Q: The target is a helix-turn-helix transcriptional regulator from Enterobacterales, possibly just one domain of it: MELKSGIKPSRNVLSHDQYFILGLLELLGTDFIEAFYQVVDLDFNDINECKDLPASRKKTVAFASSDLAYYNSELYKEVAVLDKGSSLKEIISFFASENTPGNYHIKFNLTHREKQMLNMLRKGESNKEIALKLGVKLKTIYSHRRNLMMKLGCENRIMFHKLFLKNRLITSE

The starting nanobody, numbered sequentially rather than by an antibody scheme, is: QVQLVESGGGLVQAGGSLRLSCAASGSLSGIIGRGWYRQAPGKQRELVAAIDSTGFIKYADSVKGRFTLSRDNAKNTVYLQMNSLKPEDTAVYYCNVIGLGNYWGQGTQVTVSS

Predicted starting complex, target first:
């Protein structure tokens, strides 16, 4: 779906969700966002896609709708993450205050093993490669993968495959 | 709602100065940004100067060193001091406030003659 309003597009909002883009630009104004912020929709983009922009006073703000999106990037501690389901008042309150923490709440904390597995999957490693590096049987990797999928709300292979596609696209560049 | 009253525009010769004012009233809680934009005939509106909620100010490259944004929080007013004006500064200047809405003034004409 393409933007149909008269709202000027912004290169500082990284997303493929046209309704999210339109709503955010209507709320904050394109010129204001371009002056002060970089916004990354983690449902579609890795936080590192902003690294090529000039290191100005711009603040990076991330949005996520799920734990899968939240964990898809290795966030550095200064990136605030907002829930994409936030009300307009909640979004404005974040932008109106200095150093306000993001309001995204993780539903499931990953175990050490689950984080190791996620990092290797993001790098495109096969289950066999992961098993070798961790010194465990392949069967154990399948168990960890199942637990990871359940925690991230990936109830089917299509949702979990999105994690691999994002990582593959990022690494192919 | 937020209401904006702009003043200070007019005709001035190149090299001269003008000071724009924008007084804000109404429901002013939750403001995240304030500033000035301009639009010349046939061009897109562009940022001139803005201040965010943390107090950082951004200027367009074309006005750095000549224009100064300031604010008086007691009067809920922002000012744009425009020095060393050039004919290319000719435009309608708009005050903007962003909060629980995106509010614009009616615009004030600045005309710089050569």
């Amino acid at each position: 779906m393409e933007l149909k309003s008269g709202i000027k597009p912004s290169r500082n909002v990284l997303s493929h969700d046209q309704y999210f883009i339109l709503g955010l630009l209507e709320l904050l104004g394109t010129d204001f966002i371009e002056a002060f912020y970089q916004v990354v929709d983690l449902d579609f983009n890795d936080i590192n896609e902003c690294k090529d922009l000039p290191a100005s006073r711009k603040k990076t703000v991330a949005f996520a709708s799920s734990d899968l999106a939240y964990y898809n990037s290795e966030l550095y501690k200064e990136v605030a993450v907002l829930d994409k389901g936030s009300s307009l008042k909640e979004i404005i309150s974040f932008f109106a205050s200095e150093n306000t923490p993001g309001n995204y709440h993780i539903k499931f904390n990953l175990t050490h093993r689950e984080k190791q597995m996620l990092n290797m999957l993001r790098k495109g490693e096969s289950n066999k490669e992961i098993a070798l590096k961790l010194g465990v049987k392949l069967k154990t990797i399948y168990s960890h993968r199942r637990n990871l999928m359940m925690k991230l709300g990936c109830e089917n292979r299509i949702m979990f495959h999105k994690l691999f596609l994002k990582n593959r696209l990022i690494t192919s560049e | 709602q937020v209401q904006l009253v702009e003043s200070g525009g007019g005709l001035v010769q190149a090299g001269g100065s003008l000071r724009l004012s924008c007084a804000a009233s109404g429901s002013l809680s939750g403001i995240i940004g304030r500033g000035w934009y301009r639009q010349a005939p046939g061009k897109q509106r562009e940022l001139v100067a803005a201040i965010d909620s943390t107090g950082f100010i951004k200027y367009a490259d074309s006005v750095k060193g000549r224009f100064t944004l300031s604010r008086d929080n007691a009067k809920n007013t922002v000012y744009l001091q425009m020095n060393s004006l050039k004919p290319e500064d000719t435009a309608v200047y708009y005050c903007n406030v962003i909060g629980l809405g995106n509010y614009w003034g009616q615009g004030t004409q600045v005309t710089v003659s050569s």

A: Every structure and every effect on binding here is a computational prediction, not a measurement.

Q: If Ile32Met were made in the binder's CDR1, would binding suffer?

A: Yes, binding is predicted to suffer. Ile32 nestles among the target's Leu28, Phe32, Ile92, Phe95 and Ala96. With methionine, no reliable bound arrangement emerges. This hydrophobic patch may prefer a compact, branched side chain to a long, flexible one. The starting design remains the template.

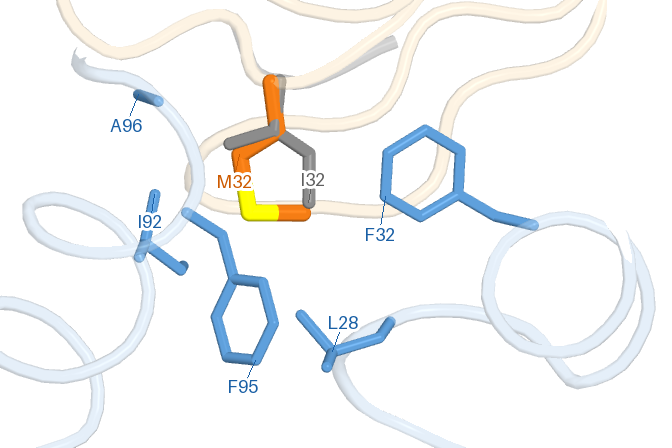
Ile32Met beside the target's Leu28, Phe32, Ile92, Phe95 and Ala96, with the old side chain gray, the new one orange and target residues blue. Here and below, any dashes link polar atoms that lie close in one sampled model; the text follows the consensus of the predictions, so the two can differ.

Q: Would Leu100Val, in CDR3, be a step backward?

A: No, the prediction is more like standing still. Leucine rests against the target's Lys89 and Ile92, while the shorter valine only grazes Ile92. Some contact can evidently be spared here, but with no gain, leucine stays.

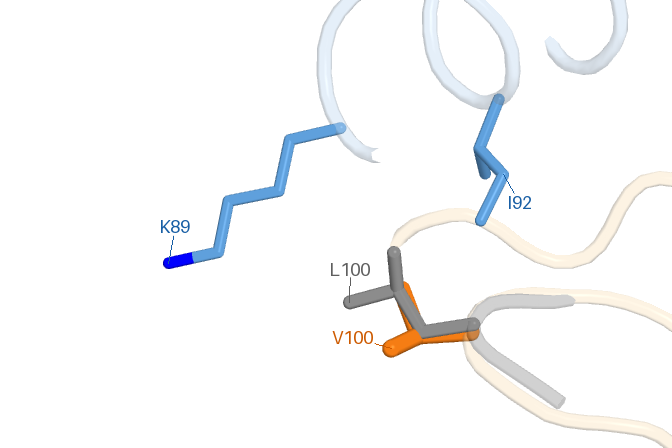
Leu100Val with the target's Lys89 and Ile92.

Q: Would Phe56Asn, in CDR2, be a gain or a loss?

A: A predicted gain. Phenylalanine lies against the target's Arg57, whereas asparagine sits against its Phe36. The smaller, polar side chain may let the loop settle more comfortably beside that ring. Phe56Asn enters the template.

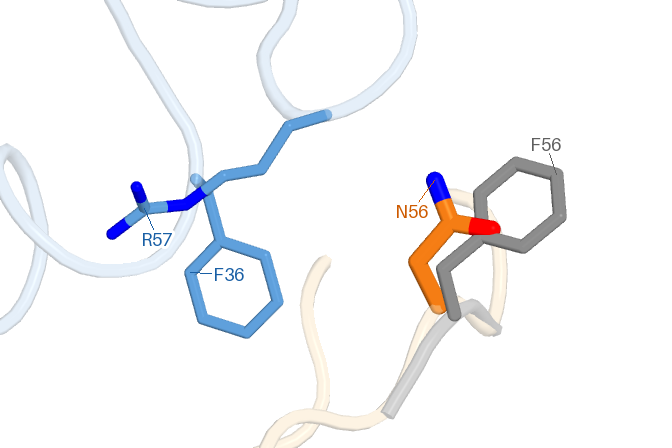
Phe56Asn with the target's Phe36 and Arg57.

Q: Would binding suffer with Ser53Asn + Leu100Ile?

A: Yes, it is expected to weaken. In CDR2, Ser53 hydrogen-bonds to the backbone of the target's Phe95 and touches Ala96. Asparagine keeps both interactions and adds a bond to the Ala96 backbone, while Ile100 meets the target's Lys89 and Ile92 just as leucine does. The contacts don't explain the decline, and neither change can be singled out. Both are dropped.

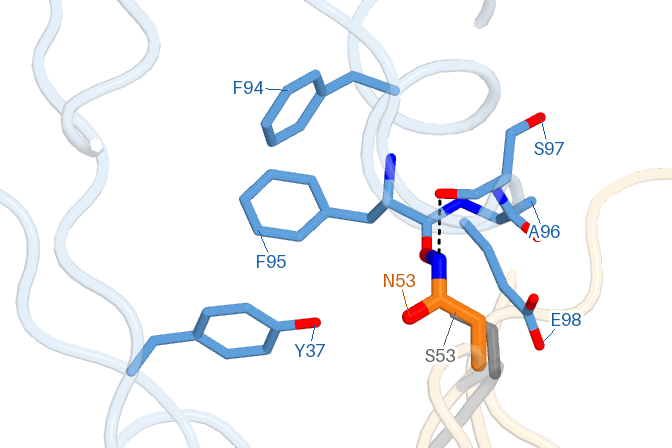
Ser53Asn with the target's Tyr37 and the stretch from Phe94 to Glu98.

Q: Would Asp52Asn + Ser53Ala be a step backward?

A: No, a step forward in the modelling. Like aspartate, Asn52 lies against the target's Phe32 and Phe36, and it adds a hydrogen bond to the target's Tyr37. Ala53 gives up the bond to the Phe95 backbone but stays against Ala96. A neutral amide is plausibly easier to bury beside aromatic rings than a charge, though the credit belongs to the pair. Both join the template.

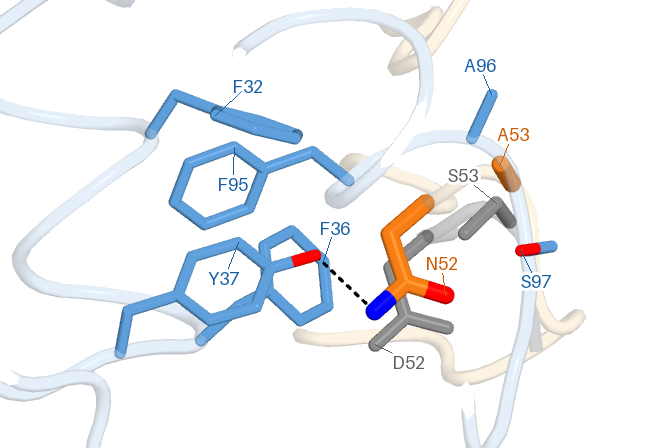
Asp52Asn + Ser53Ala with the target's Phe32, Phe36, Tyr37, Phe95, Ala96 and Ser97.

Q: Is Gly30Ile + Ile31Gln + Ile32Arg, all in CDR1, a gain or a loss?

A: A large predicted loss. Gly30 brushes the target's Ile92, but isoleucine there finds no lasting partner. Gln31 skims the target's Ala96, as Ile31 does. Arg32 keeps Ala96 but loses Phe32, Ile92 and Phe95 on the target. The binder also sits differently, and its Leu100 leaves the target's Lys89 and Ile92. A charge in the hydrophobic patch is the likely trouble, although it isn't tested alone. The template stands.

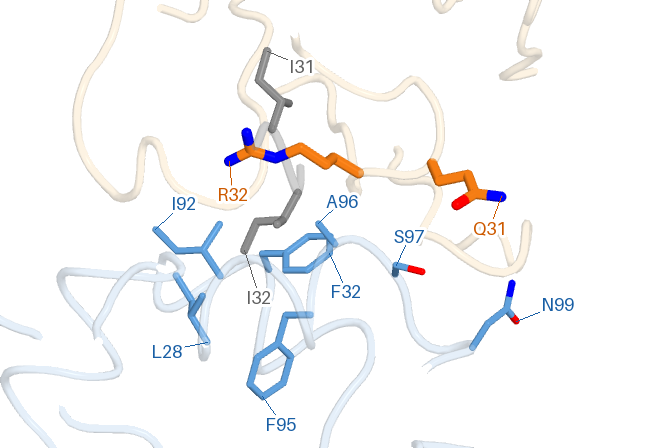
Ile31Gln + Ile32Arg with target residues including Leu28, Phe32, Ile92, Phe95 and Ala96.

Q: If Asn52Phe + Gly99Ile were made, would binding suffer?

A: Yes, severely, according to the prediction. In the template, Asn52 fits against the target's Phe32 and Phe36 and bonds to its Tyr37, while Gly99 in CDR3 lightly touches the target's Leu27 and Ile92. The variant has no trustworthy docking, so its contacts can't be read. Both changes add bulk, and phenylalanine cannot make the amide's hydrogen bond, so either could be responsible. Neither is kept.

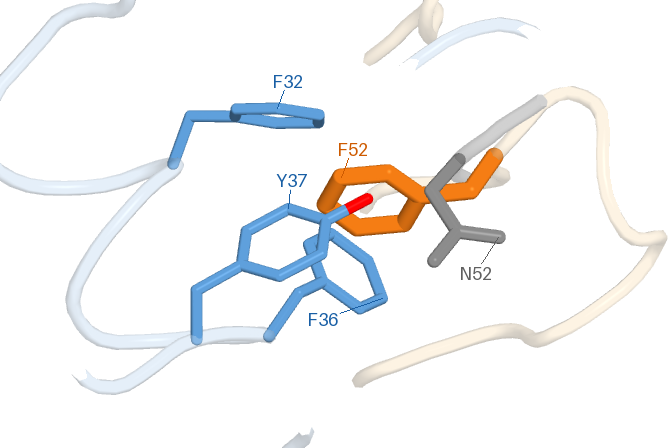
Asn52Phe laid onto the earlier design's pose, with the target's Phe32, Phe36 and Tyr37.

Q: Would Ile32Leu + Thr54Asp + Ile98Asn set the binder back?

A: Yes, computed binding worsens sharply. Leu32 occupies the same patch as isoleucine and also reaches the target's Leu28. In CDR2, position 54 trades contact with the target's Glu98 for a salt bridge to Lys59 and a hydrogen bond to the Asn99 backbone. In CDR3, Ile98 leans on the target's Leu28 and Phe32, whereas asparagine just bonds to the Leu28 backbone. The binder's Leu100 also loses the target's Lys89. The new polar links may not repay the disturbed hydrophobic fit, and the set is discarded.

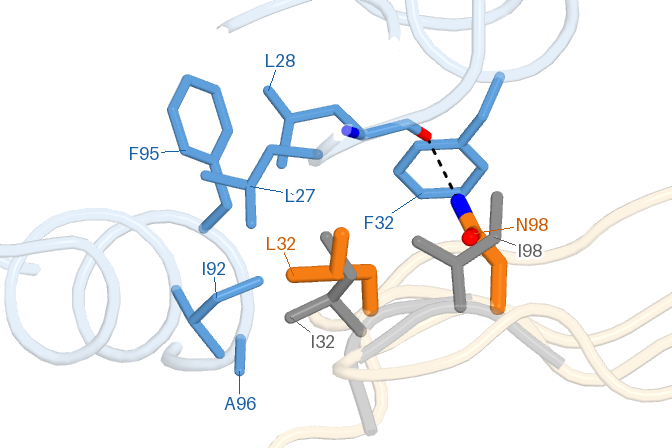
Ile32Leu + Ile98Asn with the target's Leu27, Leu28, Phe32, Ile92, Phe95 and Ala96.

Q: Is Thr54Asp alone a gain or a loss?

A: Neither one, as modelled. Aspartate stays against the target's Glu98, as threonine does, which brings like charges together, and the bridge to Lys59 doesn't appear. The change is tolerated but not adopted. That suggests the previous round's loss owes more to the other changes.

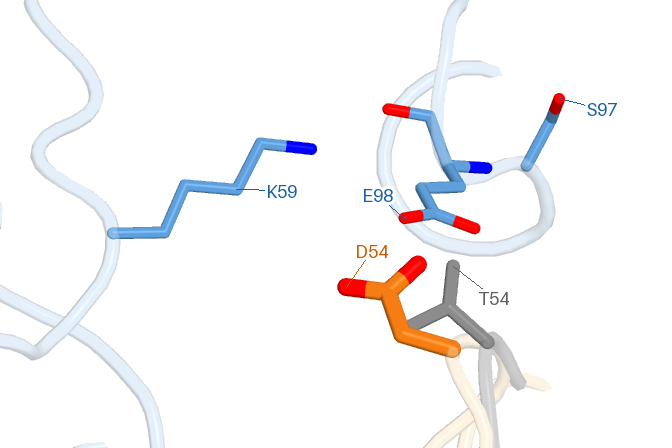
Thr54Asp with the target's Lys59, Ser97 and Glu98.

Q: Would binding suffer with Gly33Ser + Thr54Asp + Lys58Ala?

A: No, it is actually predicted to improve. Ser33 in CDR1 presses against the target's Phe32, which glycine hardly reaches. Asp54 leaves the target's Glu98 and forms the salt bridge with Lys59. Ala58 in CDR2 keeps lysine's contacts with the target's Ala35 and Phe36. Elsewhere, the binder's framework Tyr37 gains a hydrogen bond to the target's Asp31, while Asn52 loses the target's Phe32, and Ile98 loses both Leu28 and Phe32.

Since Thr54Asp alone makes little difference, the gain seems to need at least one of its partners. Removing the binder's Lys58 might free Asp54 to pair with the target's lysine, but that is an inference. All three changes enter the template.

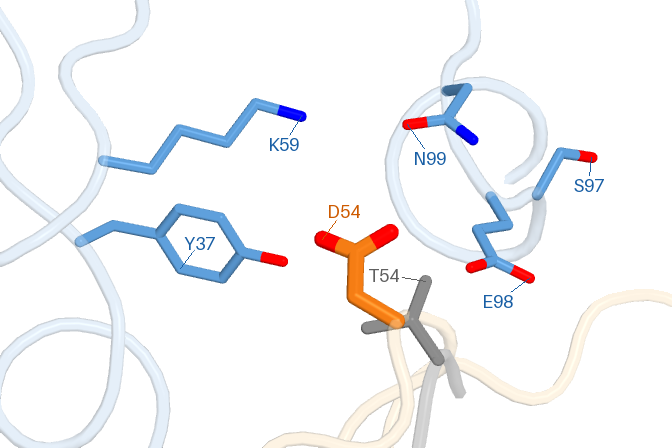
Thr54Asp with the target's Tyr37, Lys59, Ser97, Glu98 and Asn99.

Q: Would Ile32Leu by itself be a step backward?

A: Yes, predicted binding worsens. Leucine touches the same target residues as isoleucine: Leu28, Phe32, Ile92, Phe95 and Ala96. The binder's Ala53 gains the target's Ser97, but its Tyr37 loses the bond to Asp31 and its Leu100 slips off Lys89. Moving the side chain's branch point may change how the whole binder sits. Together with the methionine result, this suggests that shape matters here as well as hydrophobicity. Isoleucine stays.

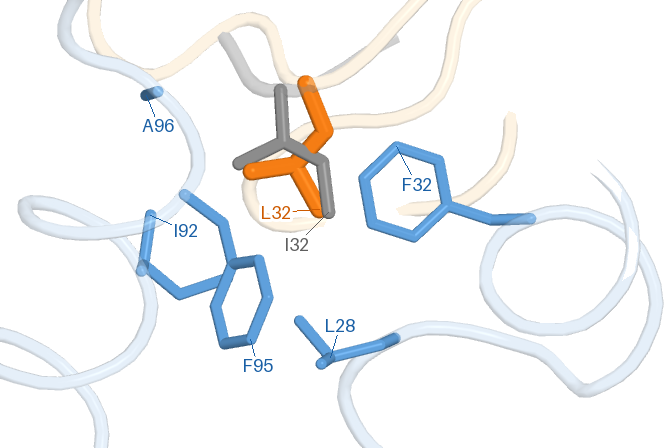
Ile32Leu with the target's Leu28, Phe32, Ile92, Phe95 and Ala96.

Q: Would Ile31Val + Leu100Gly be a gain or a loss?

A: A loss, by the prediction. Position 31 only skims the target's Ala96 either way. Gly100 gives up leucine's hold on the target's Lys89 and scarcely reaches Ile92, and the bond from the binder's Tyr37 to the target's Asp31 disappears. Valine is tolerated at 100 in an earlier template, but having no side chain may leave too little contact or loosen the loop. The pair is dropped.

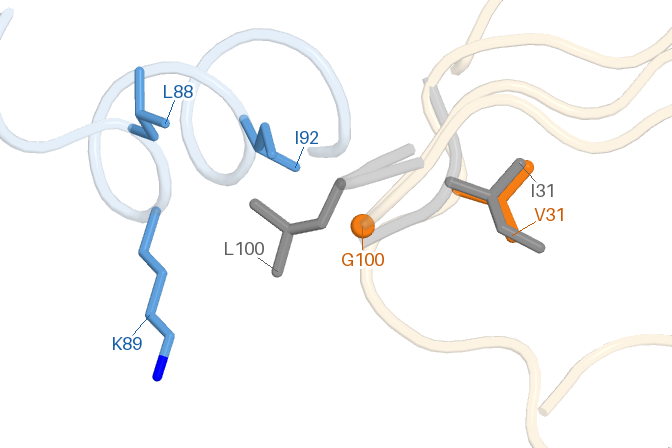
Ile31Val + Leu100Gly with the target's Leu88, Lys89 and Ile92.

Q: If Ile31Val + Asn102Gln were made, would binding suffer?

A: No, it is expected to hold steady. Val31 keeps the faint touch on the target's Ala96. In CDR3, Asn102 has no stable partner, and glutamine merely brushes the target's Gly29. The binder's Leu100 picks up the target's Leu88 without evident benefit. Both changed positions appear peripheral, and the template is unchanged.

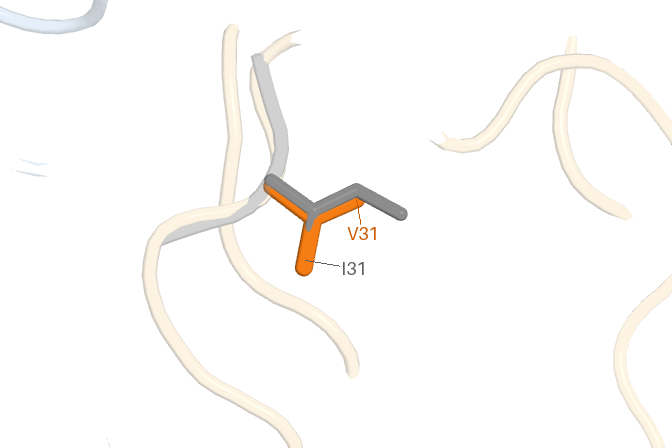
Ile31Val, with no target residue close enough to be drawn.

Q: Would Ile31Val alone be a step backward?

A: No, computed binding stays about level. Either side chain makes only glancing contact with the target's Ala96, so Ile31 is retained. This points to Leu100Gly as the likely cause of the loss when those two are combined.

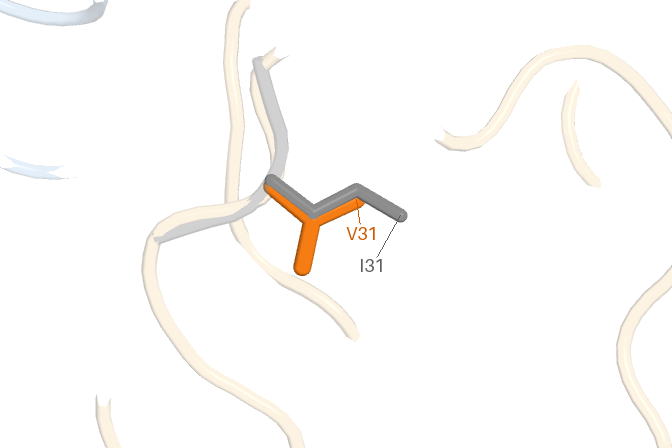
Ile31Val on its own, with no target residue near enough to show.

Q: Is Asn56Pro + Ile57Val + Leu100Thr a gain or a loss?

A: A heavy predicted loss. Pro56 only grazes the target's Phe36 and Glu98, where asparagine sits firmly against Phe36. Val57 loses isoleucine's light touch on that ring, and Thr100 keeps the target's Ile92 but not Lys89. The binder's Asn52 and Ile98 regain the target's Phe32 and Leu28, respectively, but the links from Tyr37 to the target's Asp31 and from Asp54 to its Lys59 both vanish. Proline may distort CDR2, though no change is isolated. None is kept.

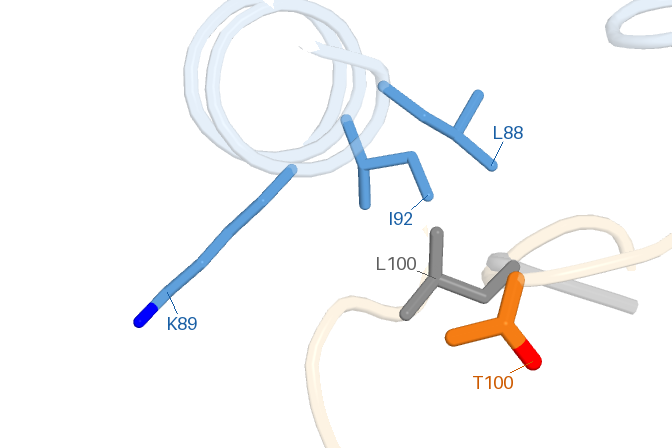
Leu100Thr with the target's Leu88, Lys89 and Ile92.

Q: Which design comes out best overall?

A: The template carrying Gly33Ser + Asp52Asn + Ser53Ala + Thr54Asp + Phe56Asn + Lys58Ala. It is predicted to bind far better than the start, with moderate confidence in the modelled interface. Its sequence is: QVQLVESGGGLVQAGGSLRLSCAASGSLSGIISRGWYRQAPGKQRELVAAINADGNIAYADSVKGRFTLSRDNAKNTVYLQMNSLKPEDTAVYYCNVIGLGNYWGQGTQVTVSS

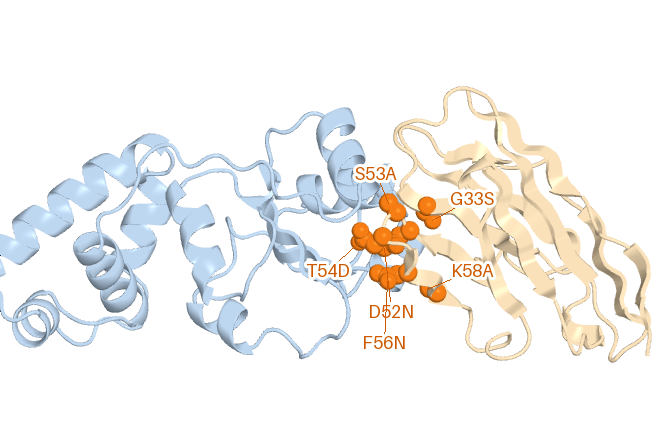
The whole final complex, with the target pale blue, the binder pale orange and side chains that differ from the start as orange spheres.

Q: What does this target want from a binder?

A: The predictions favor isoleucine at binder position 32, filling the helical patch formed by the target's Leu28, Phe32, Ile92, Phe95 and Ala96. They also favor a hydrophobic side chain at 100, where leucine reaches the target's Lys89 and Ile92.

Around the target's Phe32 and Phe36, they favor small or medium uncharged residues: Ser33, Ala50, Asn52, Asn56 and Ala58, with Asn52 also bonding to the target's Tyr37. Nearby, Ala53 meets the target's Ala96, and Asp54 pairs with its Lys59 when Ser33 and Ala58 are present. The binder's framework Tyr37 and Leu47 cover the target's Asp31. Conservative changes at 31 and 102 matter little.

The predictions argue against methionine or leucine at 32 and glycine at 100. On evidence from combined changes only, they also discourage arginine at 32, added bulk at 52 and 99, asparagine at 98 and proline at 56. An extra hydrogen bond or salt bridge does not by itself guarantee better predicted binding.